Mutating a minibinder against a Campylobacter kinase-domain protein

Target, a phosphoribulokinase/uridine kinase domain-containing protein from Campylobacter: MSLENLNKTCLEILKEQKRVIIAMSGLGGSGKSTLGKQIRKNGFGSFKPYQIAVIDDDVMSLNLFFIRPKIKFKNEDGCIDDLKPFFRFLPPFIKLVFYINKDLNRLSKADILVFVSTDEATRKARLNKREKDINKIEKLLETKTNTDIKYKYRIDFML

Starting binder, 83 residues: MKEIVKELLKDSIKDLKELAKNPSSKKDHEEVFKAYDKEAKEVLKNNKDFSDEDLQRVLDTFIFIDIIFYYFSKYGTIEFEFD

Modelled complex:
Amino acid sequence: MSLENLNKTCLEILKEQKRVIIAMSGLGGSGKSTLGKQIRKNGFGSFKPYQIAVIDDDVMSLNLFFIRPKIKFKNEDGCIDDLKPFFRFLPPFIKLVFYINKDLNRLSKADILVFVSTDEATRKARLNKREKDINKIEKLLETKTNTDIKYKYRIDFML
Amino acid sequence: MKEIVKELLKDSIKDLKELAKNPSSKKDHEEVFKAYDKEAKEVLKNNKDFSDEDLQRVLDTFIFIDIIFYYFSKYGTIEFEFD
């Protein structure tokens, strides 16, 4: 899997902005959280881990100088864009913010929408390996995403 | 030098967490930050292993720790992991 297109797109946006907001969505079992953890731990392309904030399941994780803050945001129903005020307080060396969720409910817009998918046979196999409750697996297989947000660029990954 | 910076961060987290327990003023937090900012600059000034960029990253981290306790703690639960 190549993150080259995402890297180039981020660099282009950074010519005009201080920071890039990336919304990343996909169904359970698509690999979006695994990709997010890889990005957080290793960075990608021109971006080092300390330049990247990842919000997955409402937990913001950073890789600062020798510490890794984790902030679990409160769930506030009906509050669109309730994550945006926190972005302006992030250290200026944070260049990329990934918001990773099946449903993109907490941001009305992003610079980039990344949609992570995989074929259904692979997704089912991953869910069966991860989950033991067959009722939960069946529910996850039937779940849909909500990606109704504004964005400038869209990038699709098949994992 | 990694260990010196880690100890400064641990001390600042402890002090700022304690201030957050009381109805402290924004000025009290600024004074704690200024003390650690001055200490960090002195320690890092005497260390050739850190670039000017590394120094700025450390200082920005102190600012963010203060923001976490003064501002973010109202809106979420906070944990820290150390290297």

The site centred on a target strand running from Ile67 to Phe73, with the loop residues Leu64, Phe65 and Phe66 at one end and a hydrophobic patch of Phe86, Phe89 and Pro91 to Phe93 alongside. The binder's C-terminal strand paired with the target strand, its third helix covered the patch, and its first helix met the loop. All structures and outcomes described here were computed, and none was measured.

Design 1 combined p.Tyr75Gly and p.Thr77Val, and the modelled interaction became weaker than that of the starting binder. Binder Tyr75 had rested on target Phe86 and shared a backbone hydrogen bond with target Lys74, while binder Thr77 had paired with target Lys72. The mutant had no reliable pose. Glycine removes the ring and can loosen a helix, but the two mutations were not tested separately.

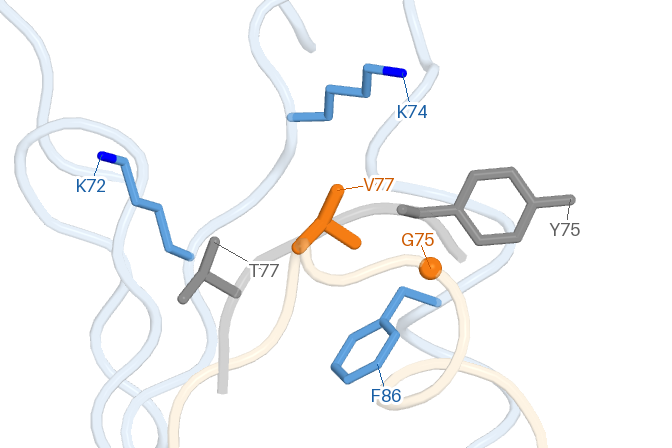
Mutations p.Tyr75Gly and p.Thr77Val near target Lys72, Lys74 and Phe86, with old side chains in gray, new ones in orange and target residues in blue. In every panel, a dashed line is a polar contact in that particular model; only those that persist from model to model count as bonds in the text.

Design 2 introduced p.Glu81Gly and p.Phe82Tyr, which also weakened the modelled interaction. Binder Glu81 had formed salt bridges with target Arg68 and Lys70, and binder Phe82 had lain against target Ile67. No convincing pose remained. A flexible glycine in the paired strand or a hydroxyl beside a hydrophobic residue could each have contributed.

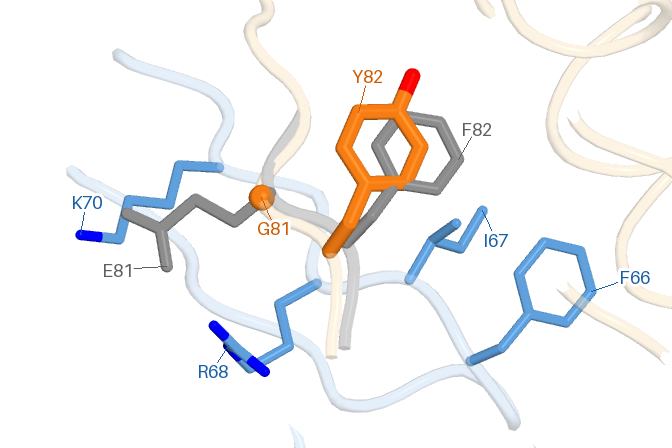
Mutations p.Glu81Gly and p.Phe82Tyr beside target Ile67, Arg68 and Lys70.

With p.Thr77His alone, design 3 gave a weaker modelled interaction. The binder could not be placed with confidence. Its Thr77 had bonded to target Lys72 through the backbone, which histidine can also do, so the contacts did not explain the loss.

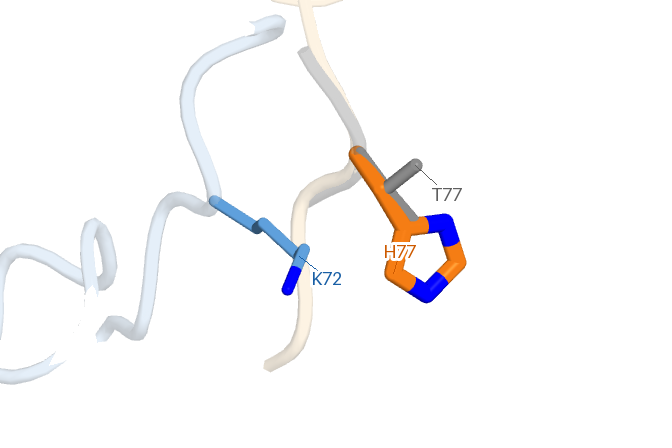
Mutation p.Thr77His beside target Lys72.

Design 4 paired p.Phe64Tyr with p.Tyr71Glu, and the modelled interaction grew stronger. Binder Phe64 had touched target Leu62, Leu64, Phe89, Leu90 and Pro91, whereas the tyrosine lay across Pro91, Pro92 and Phe93. Binder Glu71 kept its predecessor's contact with target Phe89. Aromatic rings stack well on proline, which may have helped, although neither mutation could be credited alone. Both were carried forward in the best design so far.

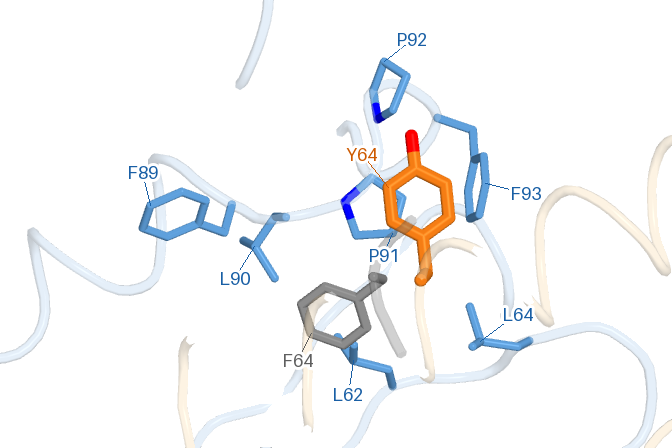
Mutation p.Phe64Tyr among target Leu62, Leu64 and Phe89 to Phe93.

In design 5, p.Arg57Pro and p.Val58Leu made the modelled interaction weaker. Both original binder residues had leaned on target Phe65. The pose moved, leaving the proline only grazing target Asn63 and Leu64 and the leucine without a stable partner. Binder Val5 and Thr61 also lost their hold on Phe65. Proline may have distorted the third helix.

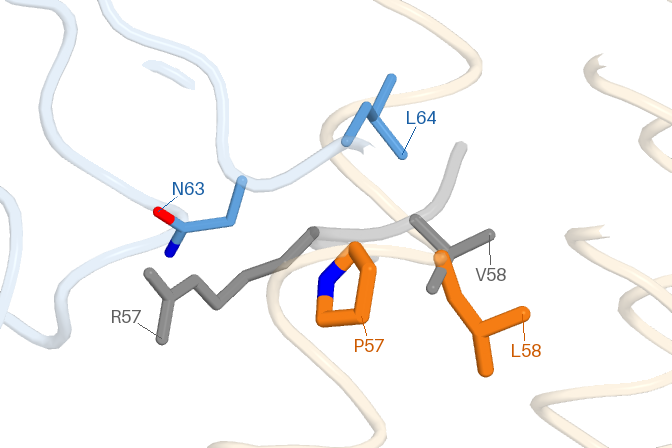
Mutations p.Arg57Pro and p.Val58Leu near target Asn63 and Leu64, with the old binder laid onto the new pose.

Design 6 carried p.Val5Glu and p.Tyr75Phe, and its modelled interaction was much weaker. Binder Phe75 reproduced the tyrosine's contacts with target Lys74 and Phe86. Binder Glu5, however, lost the valine's packing against target Phe65 and Phe66, and binder Leu9 slipped from target Ile67 to Phe66. The likelier cause was therefore the charge placed beside two nonpolar rings.

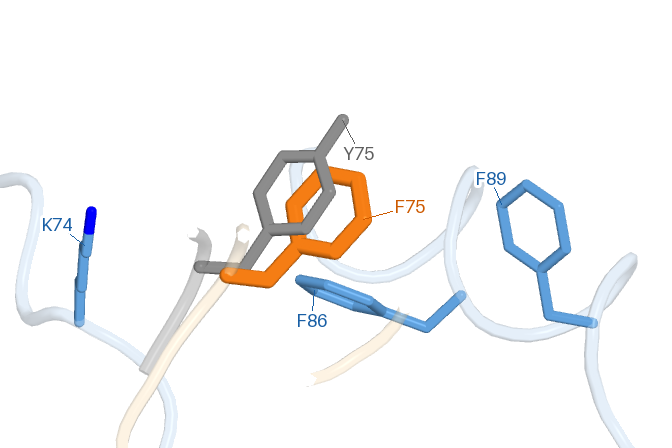
Mutation p.Tyr75Phe near target Lys74, Phe86 and Phe89.

The single mutation p.Arg57Thr in design 7 weakened the modelled interaction sharply. Binder Arg57 had reached target Phe65, and with threonine no dependable pose emerged. A short, branched side chain probably could not replace arginine's long one, and it also suits a helix less well.

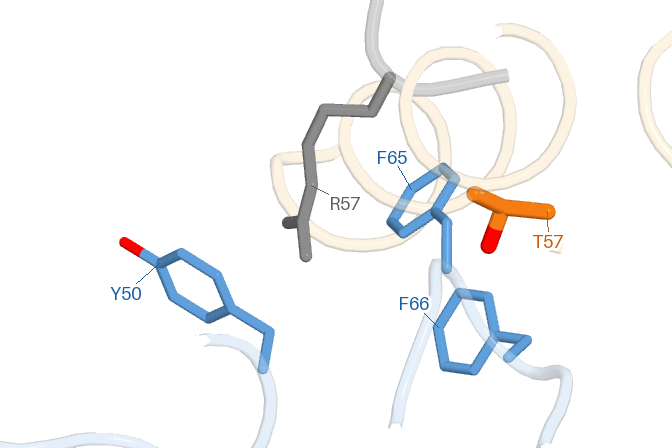
Mutation p.Arg57Thr near target Tyr50, Phe65 and Phe66, with the variant laid onto the earlier pose.

Design 8 joined p.Arg57Val to p.Phe80Tyr, and the modelled interaction was far weaker. Binder Tyr80 still covered target Ile67 and Pro69, but binder Val57 made no lasting contact. The pose shifted, and binder Lys2 and Val5 left target Phe66 and Phe65, respectively. Valine resembles threonine in shape, so position 57 was the more plausible culprit.

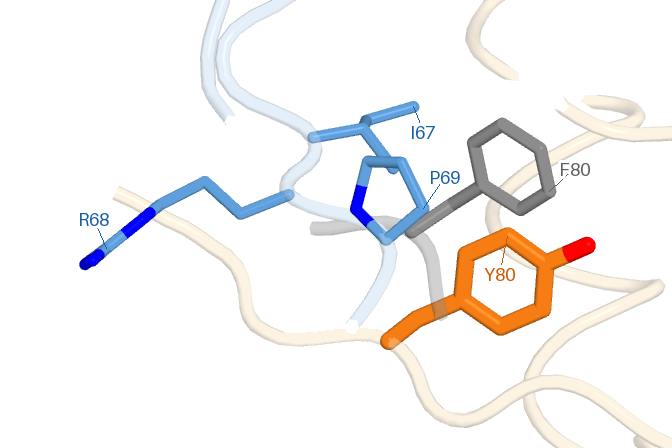
Mutation p.Phe80Tyr beside target Ile67, Arg68 and Pro69.

Design 9 made one mutation, p.Gly76Ala, and the modelled interaction became stronger. Binder Gly76 had only brushed target Lys72, Phe73 and Lys74. Alanine settled against Phe73, and binder Phe72 gained a contact with the same ring, although binder Thr61 lost its hydrogen bond to the backbone of target Phe65. The methyl group probably filled a small gap and may have steadied the start of the strand. Ala76 joined Tyr64 and Glu71 in the best design so far.

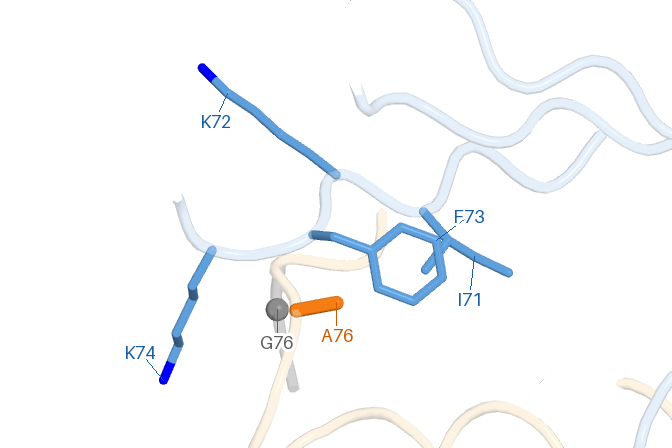
Mutation p.Gly76Ala beside target Ile71 to Lys74.

In design 10, p.Phe82His left the modelled interaction much weaker. Histidine did not maintain the phenylalanine's contact with target Ile67. Binder Ile65 also lost Ile67, and binder Asp83 stopped packing against target Phe66. A smaller, more polar ring apparently could not hold this hydrophobic cluster together.

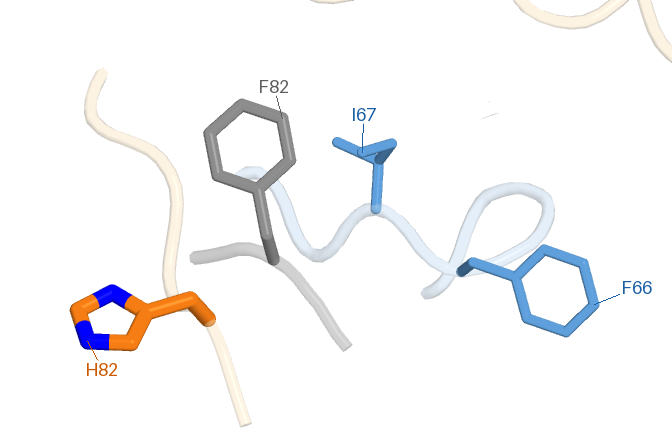
Mutation p.Phe82His beside target Phe66 and Ile67.

Design 11 combined p.Lys2Arg with p.Leu9Asn, and the modelled interaction weakened greatly. Binder Lys2 had touched target Phe66, and binder Leu9 had touched target Ile67. The mutant could not be reliably positioned. Arginine preserves lysine's length and charge, so the polar asparagine facing Ile67 seemed the greater disturbance, though it was not isolated.

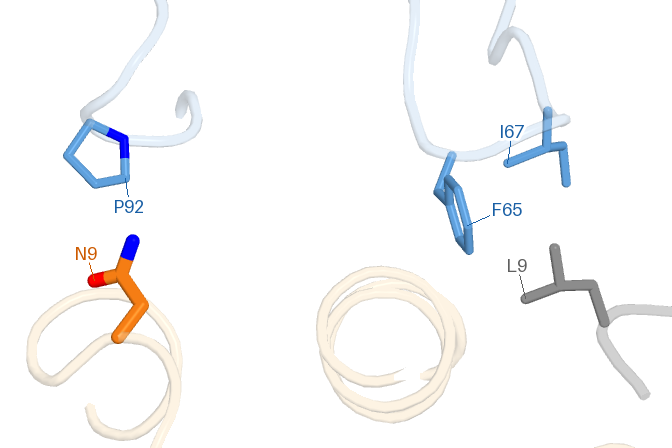
Mutation p.Leu9Asn near target Phe65, Ile67 and Pro92, with the variant laid onto the earlier pose.

Design 12 brought together p.Glu81Lys and p.Phe82Tyr, giving a far weaker modelled interaction. Binder Lys81 retained the backbone bond to target Arg68 and the packing on Arg68 and Lys70, but reversing the charge removed the salt bridges. Binder Tyr82 still touched target Ile67, while binder Phe72 lost target Phe73. This design alone could not distinguish the cost of the charge from that of the hydroxyl.

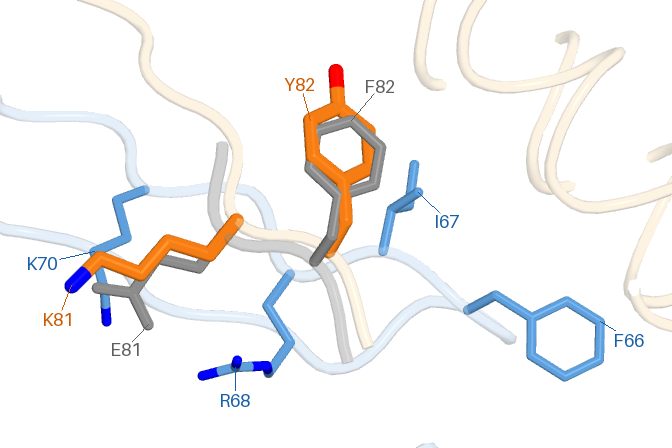
Mutations p.Glu81Lys and p.Phe82Tyr next to target Phe66, Ile67, Arg68 and Lys70.

With p.Arg57Met in design 13, the modelled interaction was weaker. Methionine kept the contact with target Phe65, although binder Ile65 lost target Ile67. The loss was smaller than with threonine, consistent with a benefit from length. Arginine's positively charged tip, which can interact with aromatic rings, may have supplied something more.

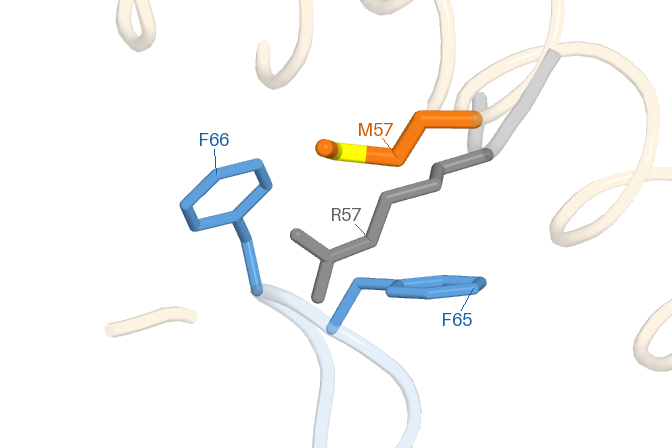
Mutation p.Arg57Met beside target Phe65 and Phe66.

Design 14 tested p.Lys2Arg with p.Tyr75Arg, and the modelled interaction got weaker. Both arginines preserved the earlier contacts, binder Arg2 with target Phe66 and binder Arg75 with target Lys74 and Phe86. Elsewhere, binder Val5 lost target Phe65 and binder Phe72 lost target Phe73, while binder Asp54 and Thr61 gained contacts with Phe65. These mixed changes gave no clear explanation.

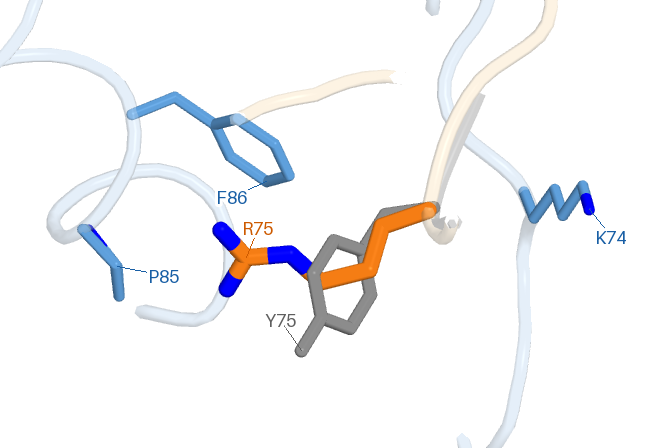
Mutation p.Tyr75Arg near target Lys74, Pro85 and Phe86.

The mutations p.Thr61Trp and p.Phe82Leu in design 15 produced a much weaker modelled interaction. Binder Thr61 had sat against target Leu64, and binder Phe82 against target Ile67. No trustworthy pose was found. Tryptophan may have been too bulky, leucine may have covered too little of Ile67, or both.

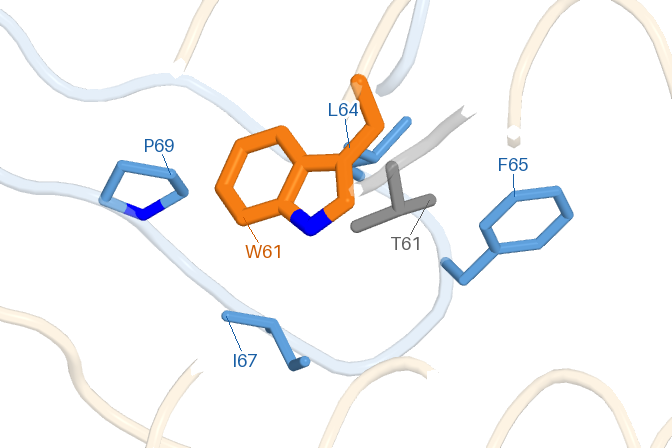
Mutation p.Thr61Trp among target Leu64, Phe65, Ile67 and Pro69.

Design 16 paired p.Lys2Ala with p.Glu81Lys, and the modelled interaction was essentially unchanged. Binder Ala2 still touched target Phe66. Binder Lys81 again gave up the salt bridges while keeping its backbone bond and packing. Unless the alanine compensated, those bridges mattered little, which pointed to Tyr82 as the main problem in design 12. Neither mutation was kept.

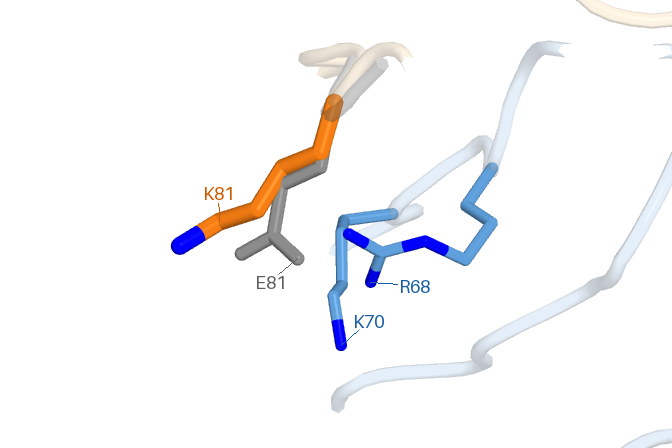
Mutation p.Glu81Lys beside target Arg68 and Lys70.

Design 17 introduced p.Val5Ile and p.Leu9Tyr, and the modelled interaction grew stronger. Binder Ile5 kept the valine's contacts with target Phe65 and Phe66. Binder Tyr9 retained target Ile67, added Phe66, and formed a hydrogen bond to the backbone of Phe65. A ring with a hydroxyl suits a hydrophobic loop that has backbone groups available, although the isoleucine may have shared in the gain. Both mutations entered the best design so far.

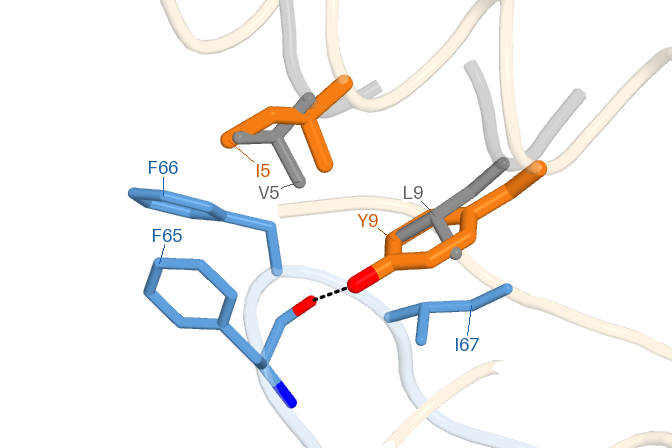
Mutations p.Val5Ile and p.Leu9Tyr against target Phe65, Phe66 and Ile67.

Design 18 returned to p.Thr77His, and the modelled interaction stayed about the same. Histidine preserved the backbone bond to target Lys72, but it was not adopted. The same mutation had cost the starting binder its pose, so the intervening mutations may have made the interface more tolerant.

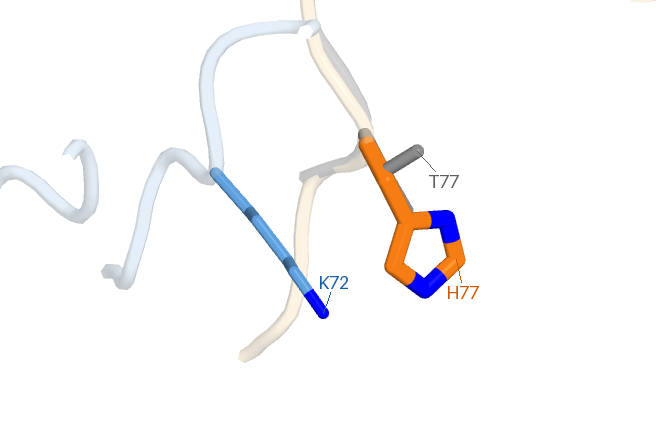
Mutation p.Thr77His next to target Lys72.

The best design overall was design 17, carrying p.Val5Ile, p.Leu9Tyr, p.Phe64Tyr, p.Tyr71Glu and p.Gly76Ala. Its interface was predicted with confidence, and its modelled interaction was far stronger than that of the starting binder.

Final sequence: MKEIIKELYKDSIKDLKELAKNPSSKKDHEEVFKAYDKEAKEVLKNNKDFSDEDLQRVLDTFIYIDIIFYEFSKYATIEFEFD

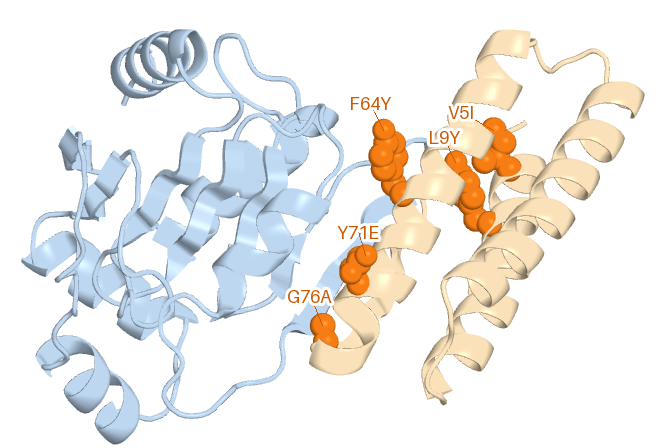
The whole final complex, with the target in pale blue, the binder in pale orange and side chains that differ from the start as orange spheres.

The predictions favored a binder that paired its backbone with the target strand, through positions 75, 77, 79, 81 and 83, and covered the hydrophobic residues on either side. Around target Phe65, Phe66 and Ile67, they favored a branched nonpolar residue at binder position 5, tyrosine at 9, arginine at 57 and phenylalanine at 82. Further along, the preferred binder had tyrosine at 64 over target Pro91 to Phe93, accompanied by glutamate at 71, aromatic rings at 72 and 75 against target Phe86, and alanine at 76 against target Phe73. The side chains at binder positions 2, 77 and 81 appeared more negotiable, depending on the background.

The clearest changes to avoid, each predicted to weaken binding on its own, were threonine or methionine at binder position 57 and histidine at 82. Evidence from paired mutations also argued against glutamate at 5, asparagine at 9, proline or valine at 57, tryptophan at 61, glycine at 75 or 81, and tyrosine or leucine at 82.